# Reading a Protein Interface, Swap by Swap

The target is the HotDog ACOT-type domain-containing protein from Lactobacillaceae.

Target sequence: MQNLKCSDTLSISNHRVFSSDLNEHNTVFGGKTLMTIDDNSSISASRIARIETVTASIDQVNFILPFGLQDSMCTESYVSGVGSRSIEVFTKIIGEHLKTGKRFLGLTCFSTFVVTDKSIVLPSIVPDSDEAEYVCSGYQKRQSERLEKLLEQEKFNQNISLKFPWQ

Starting binder design: SDEEDKLDVKKLKNDEEFKREVRKWLKRMLKKFKREGEEKGNKQGTADTVAFDALMLLRIAISEAGLDQKHVAMSVEVLKEVL

Folding the sequences together gives this model.
């Protein structure tokens, strides 16, 4: 069976922040950032699966520092864990103040993708940097927490009204 | 095989038939995924990882069958019983 390195799944997108990206506080809209994460991370998942996947979740989104005018955003994604039919992708967005060249960590998160073809056996992933080793080492704990949350969530979901407020 | 692994809940008439079919499918998938992990010689197929993946596949199958949140909740209950 073939192992893939985290770097074999690396997807990178660069974006210069323009005024159309900004909210009324002159920071990049969170929704645009989430779209970028999903687009970029799905490429990493495809490099493992080589077949259609469905986004199951985006979780542990940590907005650390905002992005503004005169910043660039470098979105980097790589696979950080592989289950039986699920793929976890780690994404970080590194900001750079273009005037000074100073870099900062703006966001980290994890996405989960699912392959619905049960006949496919996914390859294993091997970390090949100090960062990837650290990130991948937390995968089993993150999966356990995700399962626990899903098992608890059904009581919450059953209490969410489907009625429109005008009914 | 593909037929053995397929979950077809569209024509089931009541909650007990749904739960029975889900229970059978879950037991098969949990065993299949555990065996696949052992054959890979690695630890990717821990019990929690295997259960999480089986539940995700169930939710997708329920959605594709046009079923609703009640069936998702029943599937979670059956998974808890099987674990």
């Amino acid at each position: 069976m073939q192992n893939l390195k985290c770097s074999d799944t690396l997807s990178i997108s660069n974006h210069r922040v323009f005024s159309s990206d900004l909210n009324e506080h002159n920071t990049v809209f969170g929704g645009k950032t989430l779209m970028t994460i999903d687009d970029n991370s799905s490429i990493s998942a495809s490099r493992i699966a080589r077949i259609e996947t469905v986004t199951a979740s985006i979780d542990q989104v940590n907005f650390i520092l905002p992005f503004g005018l005169q910043d660039s955003m470098c979105t980097e994604s790589y696979v950080s864990g592989v289950g039986s039919r699920s793929i976890e992708v780690f994404t970080k967005i590194i900001g750079e103040h273009l005037k000074t060249g100073k870099r900062f960590l703006g966001l980290t998160c994890f996405s989960t993708f699912v392959v619905t073809d049960k006949s496919i056996v996914l390859p294993s992933i091997v970390p090949d940097s100090d960062e990837a080793e650290y990130v991948c080492s937390g995968y089993q704990k993150r999966q356990s927490e995700r399962l626990e949350k899903l098992l608890e969530q059904e009581k919450f979901n059953q209490n969410i009204s489907l009625k429109f407020p005008w009914q | 095989s593909d037929e053995e692994d397929k979950l077809d809940v569209k024509k089931l008439k009541n909650d007990e038939e749904f739960k029975r079919e889900v229970r059978k499918w879950l037991k098969r998938m949990l065993k299949k995924f555990k065996r696949e992990g052992e054959e890979k010689g690695n630890k990717q197929g821990t019990a929690d990882t295997v259960a999480f993946d089986a539940l995700m596949l169930l939710r997708i199958a329920i959605s594709e069958a046009g079923l609703d949140q009640k069936h998702v909740a029943m599937s979670v209950e059956v998974l808890k019983e099987v674990l």

Every structure and every outcome here is computed by a model, not measured in an experiment, so whether any of these designs really binds is unknown.

## F33Y and F52E

The first candidate changes two aromatic residues of the binder. F33, on helix 1, lies against the target's S84 and R85. F52, on helix 2, sits among the target's T112, Q143, R146, L147 and L150. Is the F33Y, F52E variant worth pursuing for binding?

Prediction: No, it binds far worse. The model finds no reliable placement for this binder, so there are no new contacts to read. A likely reason is that E52 puts a negative charge where a greasy ring had met leucines, though F33Y could share the blame.

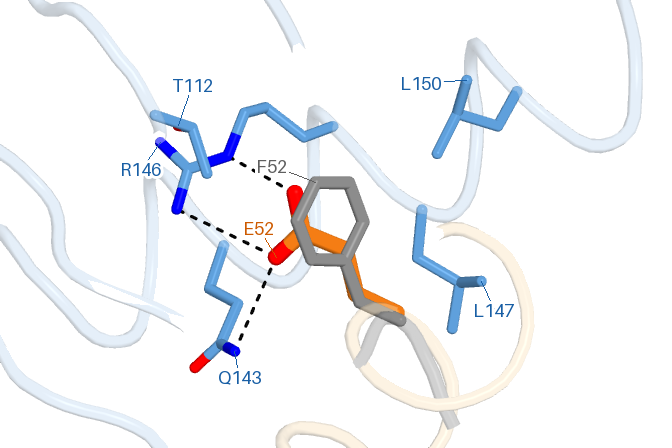
F52E, with the old side chain in gray, the new one in orange and target residues T112, Q143, R146, L147 and L150 in blue. Dashes in these pictures mark polar contacts in a single prediction; only those that persist from model to model count as bonds in the text.

## F33Y, F52I and V76P

From the same starting design, this candidate again swaps F33 and F52, and adds V76 on helix 3, which touches the target's L151 and E154. Should we prioritize F33Y, F52I and V76P when choosing which binders to make?

Prediction: No, deprioritize them; binding falls sharply. Yet most contacts survive: Y33 keeps S84 and R85 and gains a backbone H-bond to S84, I52 loses only T112, and P76 still meets L151 and E154. The contacts don't explain so large a drop. Proline fits poorly inside a helix, which may matter here.

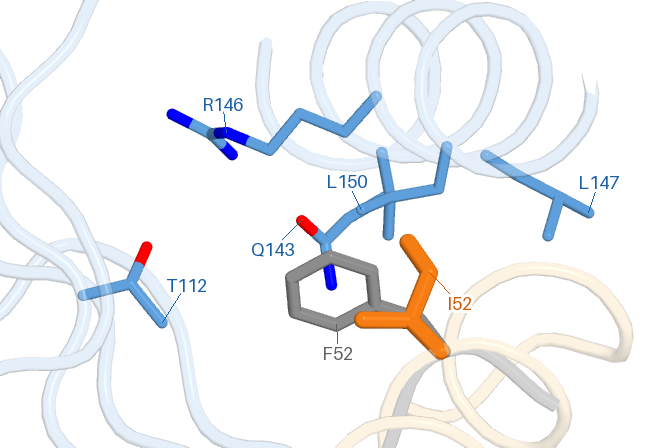
F52I beside target residues T112, Q143, R146, L147 and L150.

## D5N, E36I and R59K

D5, in the loop before the binder's helix 1, touches the target's K118. E36, on helix 1, forms a salt bridge with the target's R85 and also meets V121. R59, on helix 2, only grazes L150. How would you characterise the impact of D5N, E36I and R59K on the predicted bound state?

Prediction: The bound state is destabilised. N5 still touches K118 and K59 still grazes L150, but I36 keeps just a faint contact with V121. Isoleucine carries no charge to pair with R85, a plausible cause, although the swaps were not separated.

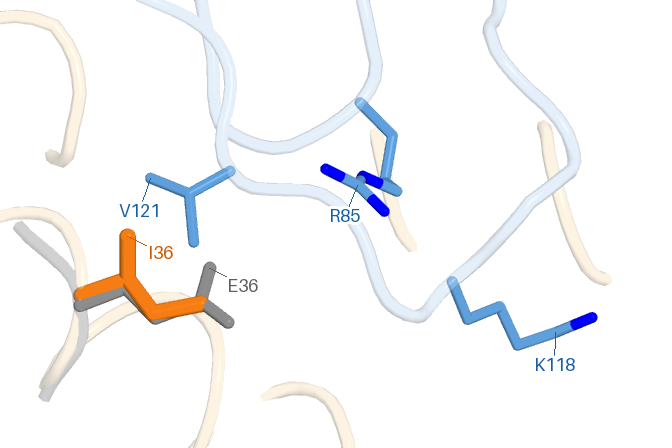
E36I beside target residues R85, K118 and V121.

## N42Q, K43R and I60L

N42 and K43, in the loop after the binder's helix 1, have no lasting contact with the target. I60, on helix 2, rests against the target's V114 and T116. Does the N42Q, K43R, I60L variant outperform the best design so far at binding?

Prediction: No, they perform about alike, and the starting design stays in place. Q42 and R43 still reach nothing steadily, while L60 trades T116 for V54 and keeps V114. Leucine and isoleucine are similarly greasy and alike in size, which probably explains the tolerance.

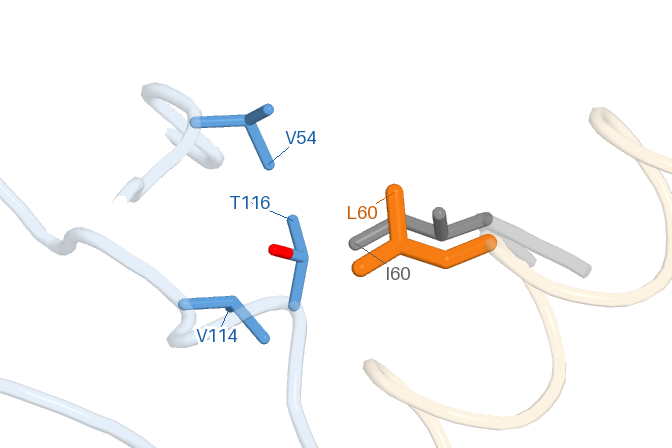
I60L beside target residues V54, V114 and T116.

## D48N, D53T and R59I

Three helix 2 residues of the binder change. D48 H-bonds to the target's S144 and touches L147. The side chain of D53 H-bonds to the backbone of S84, R85 and S86, and also to S86 itself. R59 grazes L150. Do D48N, D53T and R59I bring about stronger binding than that of the best design so far?

Prediction: No, binding weakens severely. No dependable pose emerges, so the new contacts are unknown. Threonine is smaller and lacks aspartate's negative charge, so it may not replace D53's H-bonds; the other swaps could also contribute.

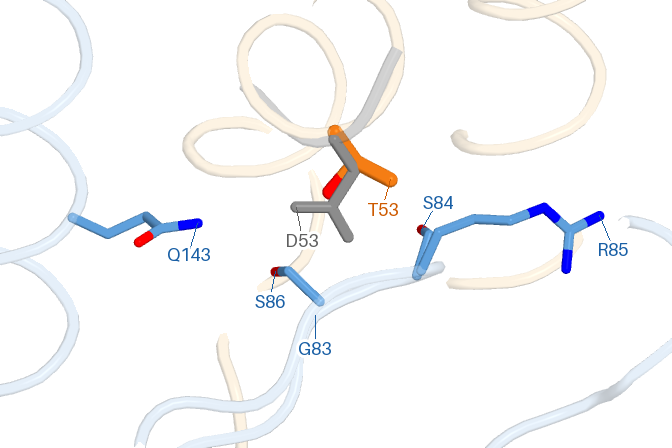
D53T beside target residues G83, S84, R85, S86 and Q143.

## T46N and T49S

T46 sits in the loop before the binder's helix 2, and T49 near that helix's start. Both H-bond to the target's Q140, and T46 also rests against it. Are T46N and T49S neutral changes as far as binding goes?

Prediction: No, they're beneficial, and both carry forward in a new best design. N46 keeps its H-bond to Q140, while S49 turns to Q143, touching it and H-bonding to it. Small polar side chains suit these glutamines, but the contacts alone don't clearly account for the gain.

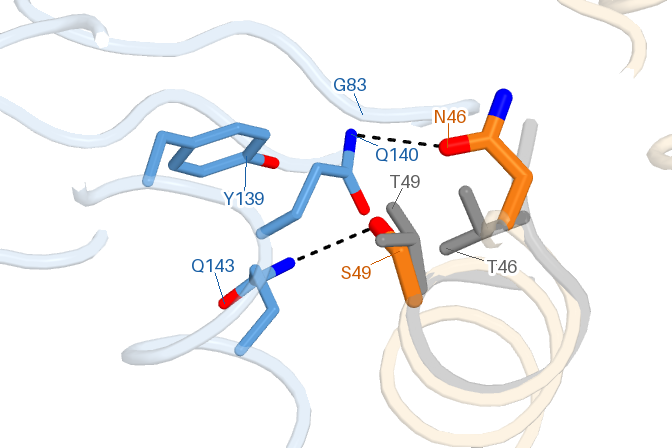
T46N and T49S beside target residues G83, Y139, Q140 and Q143.

## R59K and A61M

The binder now has N46 and S49. On helix 2, R59 still grazes the target's L150, and A61 has no steady partner. Is the R59K, A61M variant worth pursuing for binding?

Prediction: Not for binding; it's about unchanged, so R59 and A61 stay. K59 settles more firmly against L150, and M61 finds no lasting contact. Elsewhere I60 gains V54, while M56 loses V114 and L57 loses R85, so gains and losses may roughly cancel.

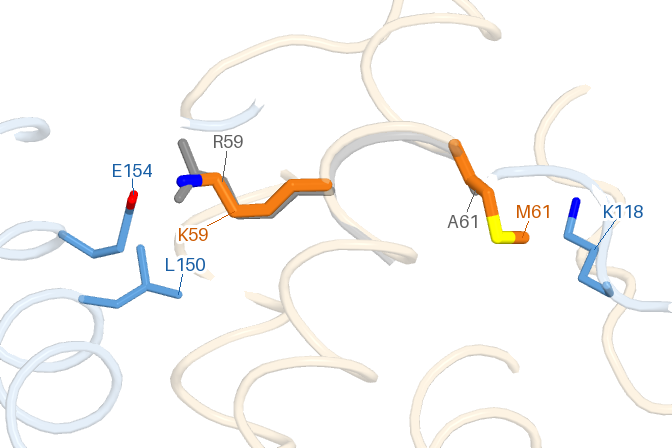
R59K and A61M beside target residues K118, L150 and E154.

## K40R, R59K and E64K

K40, on the binder's helix 1, touches the target's M1, and its side chain H-bonds to the backbone of L122. On helix 2, R59 grazes L150 and E64 touches nothing steadily. Should we prioritize K40R, R59K and E64K?

Prediction: No particular reason; binding is about unchanged, and none is kept. R40 meets V121 and H-bonds to S124 instead, K59 rests on L150, and K64 makes only a faint contact with T116. Arginine keeps lysine's positive charge, which may be why position 40 tolerates it.

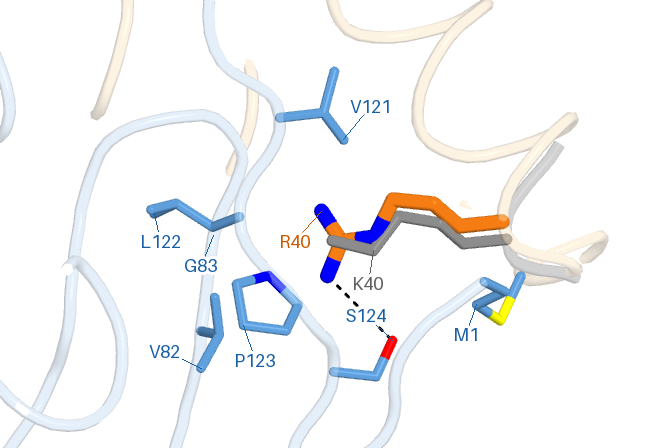
K40R beside target residues M1, V82, G83, V121, L122, P123 and S124.

## G45Q, R59K and M74L

G45, in the loop before the binder's helix 2, grazes the target's Q140. R59 grazes L150, and M74 on helix 3 has no steady contact. How would you characterise the impact of G45Q, R59K and M74L on the predicted bound state?

Prediction: The bound state is stabilised, and all three swaps carry forward in a new best design. Q45 H-bonds to S84, and K59 rests on L150. Nearby, the side chains of N42 and Q44 H-bond to the backbone of V82 and S80, though N46 and S49 lose their H-bonds. Glutamine offers a polar side chain that glycine lacks, a likely but unisolated cause.

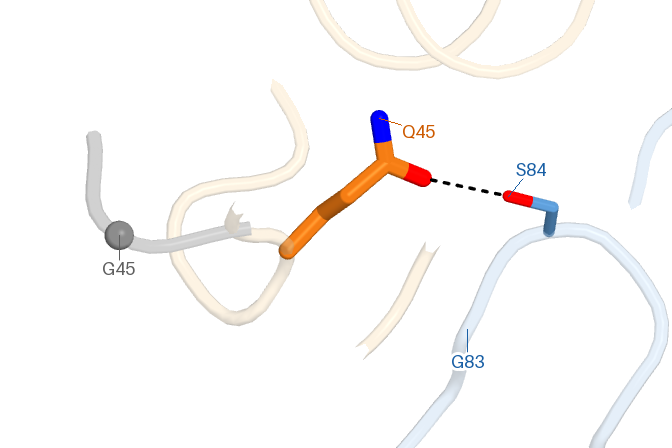
G45Q, with the old binder laid onto the new pose, beside target residues G83 and S84.

## E16K, N46T and L74M

The binder now also has Q45, K59 and L74. E16 on helix 1 and L74 on helix 3 touch nothing steadily, while N46 rests against the target's Q140. Does the E16K, N46T, L74M variant outperform the best design so far at binding?

Prediction: No, they perform about alike, and the best design stays as it is. T46 keeps the contact with Q140, and K16 and M74 still find no partner. Threonine is polar like asparagine, which fits the small effect, even though Q45 loses its H-bond to S84.

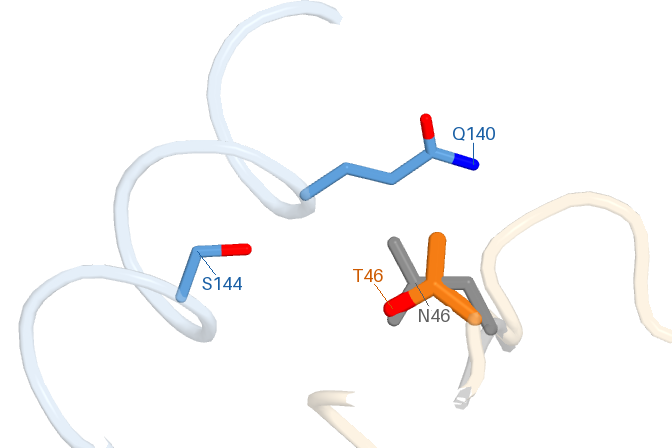
N46T beside target residues Q140 and S144.

## E36T and Q45H

E36 holds its salt bridge with the target's R85 and touches V121, while Q45 H-bonds to S84. Do E36T and Q45H bring about stronger binding than that of the best design so far?

Prediction: No, binding weakens. T36 has only a faint contact with V121, and H45 merely grazes Q140. S49 gains H-bonds to Y139 and Q143, evidently without making up the difference. Threonine has no charge to offer R85, a probable factor, but the loss at position 45 may count too.

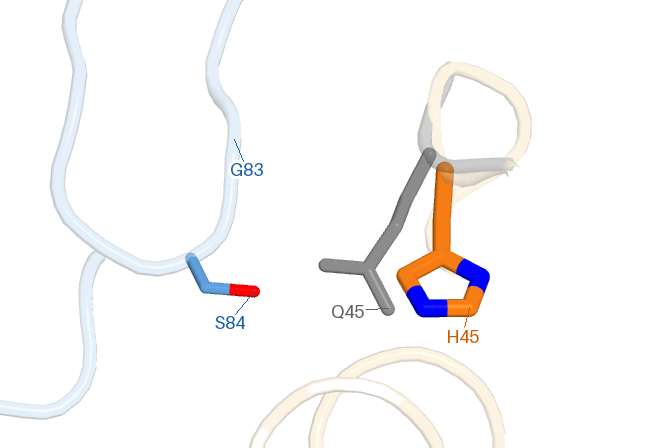
Q45H beside target residues G83 and S84.

## K40R, E64K and A73S

K40 touches the target's M1 and H-bonds to the backbone of L122. E64 has no steady contact, and A73, on helix 3, rests against E154 and Q158. Are K40R, E64K and A73S neutral changes as far as binding goes?

Prediction: Yes, about neutral, and none is kept. R40 touches M1 and V121 but loses the H-bond, K64 grazes T116, and S73 H-bonds to E154. A small polar residue seems acceptable beside E154.

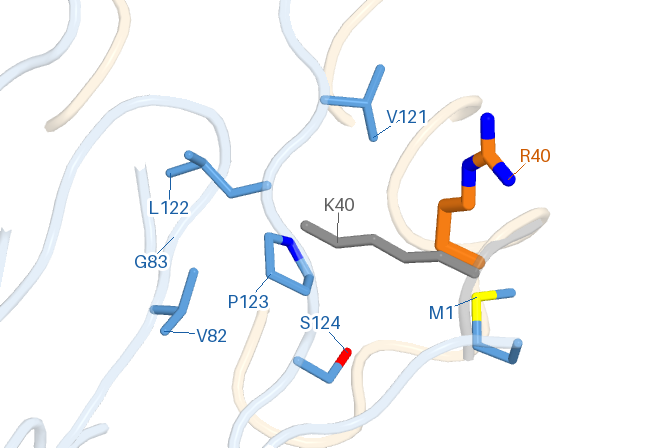
K40R beside target residues M1, V82, G83, V121, L122, P123 and S124.

## D48G, L57P and V72P

On the binder's helix 2, D48 H-bonds to the target's S144 and touches L147, while L57 lies against R85, T116 and K118. On helix 3, V72 touches E154. Is the D48G, L57P, V72P variant worth pursuing for binding?

Prediction: No, it binds far worse. G48 keeps a faint touch on L147, P57 on R85 and V115, and P72 on E154. Glycine and proline both tend to disturb helices, so the binder's own shape may suffer along with its contacts.

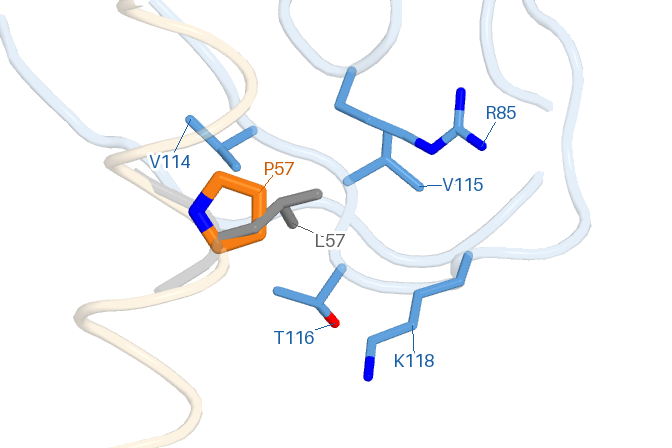
L57P beside target residues R85, V114, V115, T116 and K118.

## F33L, L57N and K59F

F33 lies against the target's S84 and R85, L57 against R85, T116 and K118, and K59 against L150. Should we prioritize F33L, L57N and K59F?

Prediction: No, deprioritize them; binding falls. L33 keeps both neighbours and adds a backbone H-bond to S84, but N57 retains only R85 and F59 has no steady contact. Polar asparagine is a poor stand-in for greasy leucine, one likely reason among the combined swaps.

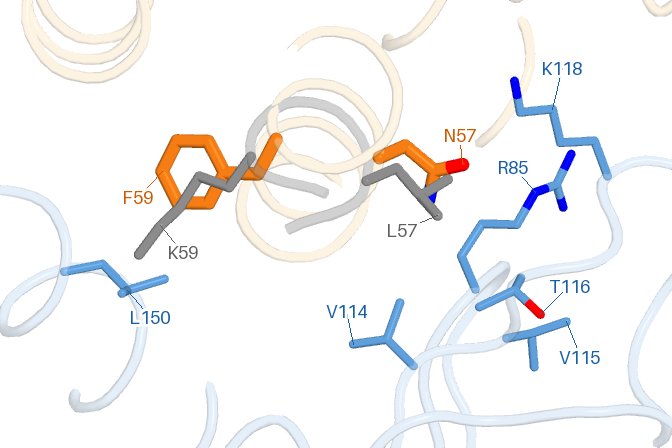
L57N and K59F beside target residues R85, V114, V115, T116, K118 and L150.

## K40R, H71Y and A73S

K40 touches the target's M1 and H-bonds to the backbone of L122, and A73 rests on E154 and Q158. H71, also on helix 3, has no steady contact. How would you characterise the impact of K40R, H71Y and A73S on the predicted bound state?

Prediction: The bound state is essentially unaltered, and the best design stays. R40 keeps both of lysine's partners and adds V121, S73 H-bonds to E154 and Q158, and Y71 still reaches nothing. The added contacts bring no clear gain, and nothing in them says why.

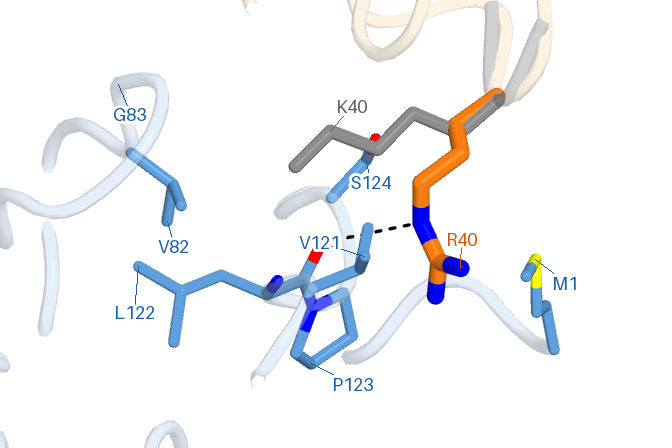
K40R beside target residues M1, V82, G83, V121, L122, P123 and S124.

## F33M, E36A and L57M

F33 lies against the target's S84 and R85, E36 pairs with R85 and touches V121, and L57 rests on R85, T116 and K118. Does the F33M, E36A, L57M variant outperform the best design so far at binding?

Prediction: No, it underperforms. M33 keeps its neighbours, A36 has no steady contact, and M57 holds only R85. Alanine cannot form a salt bridge, which may explain part of the loss.

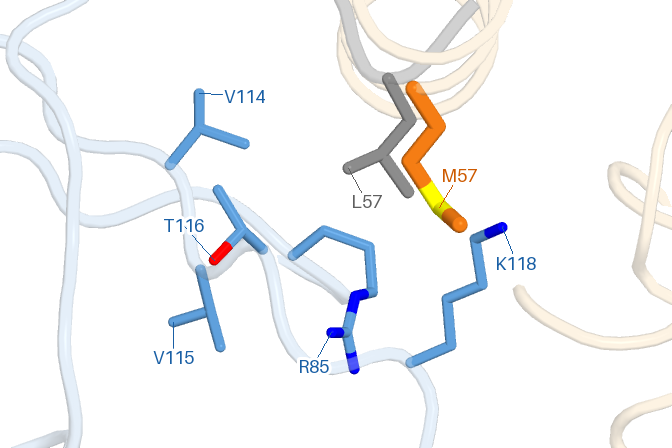
L57M beside target residues R85, V114, V115, T116 and K118.

## Q45T, D53V and A73N

Q45 H-bonds to the target's S84, D53 H-bonds to S86 and to the backbone of S84, R85 and S86, and A73 touches E154 and Q158. Do Q45T, D53V and A73N bring about stronger binding than that of the best design so far?

Prediction: No, binding weakens severely. The model offers no trustworthy pose to inspect. Valine's side chain cannot H-bond, so D53's network is probably lost, though the other swaps may add to the damage.

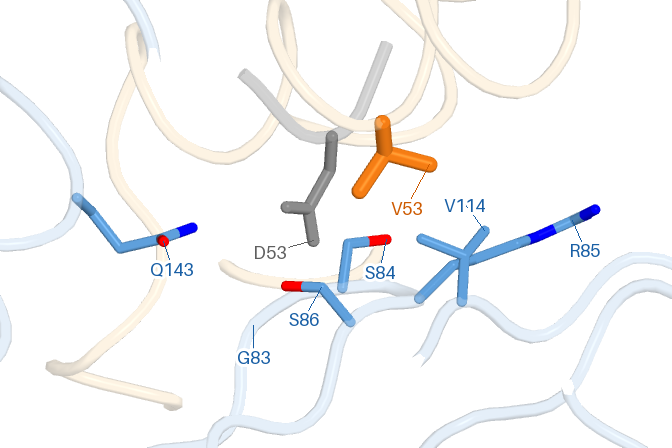
D53V beside target residues G83, S84, R85, S86, V114 and Q143.

## The best design overall

The best design overall is the start plus T46N, T49S, G45Q, R59K and M74L. It is predicted to bind better than the start.

Final binder design: SDEEDKLDVKKLKNDEEFKREVRKWLKRMLKKFKREGEEKGNKQQNADSVAFDALMLLKIAISEAGLDQKHVALSVEVLKEVL

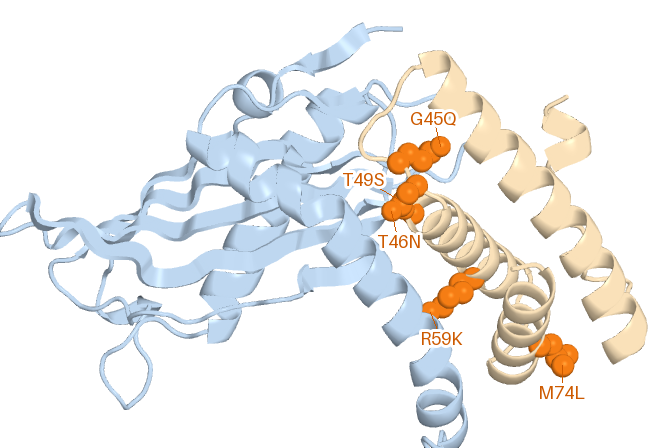
The whole final complex, with the target in pale blue, the binder in pale orange and the side chains that differ from the start as orange spheres.

## What this target wants from a binder

The predictions favor keeping an acidic residue at position 53, facing the target's S84 to S86: both uncharged replacements sit in candidates that fall far behind. They also favor a large aromatic at 52, against Q143, R146, L147 and L150, since glutamate and isoleucine both appear in steep losses. Glutamate at 36 suits the target's R85, and each uncharged substitute comes with weaker predicted binding. Leucine at 57 looks preferable to proline, asparagine or methionine. All these swaps came in company, so their individual shares remain uncertain.

The loop leading into helix 2 favors polar side chains at 45, 46 and 49, near S84, Q140 and Q143. Other positions look forgiving: lysine or arginine at 40, isoleucine or leucine at 60, alanine or serine at 73. Position 33 is unresolved, because its replacements keep their contacts yet always travel with other swaps in losing candidates. What the predictions advise against is removing charge at 36 or 53, placing charge at 52, and putting proline within helix 2 or 3.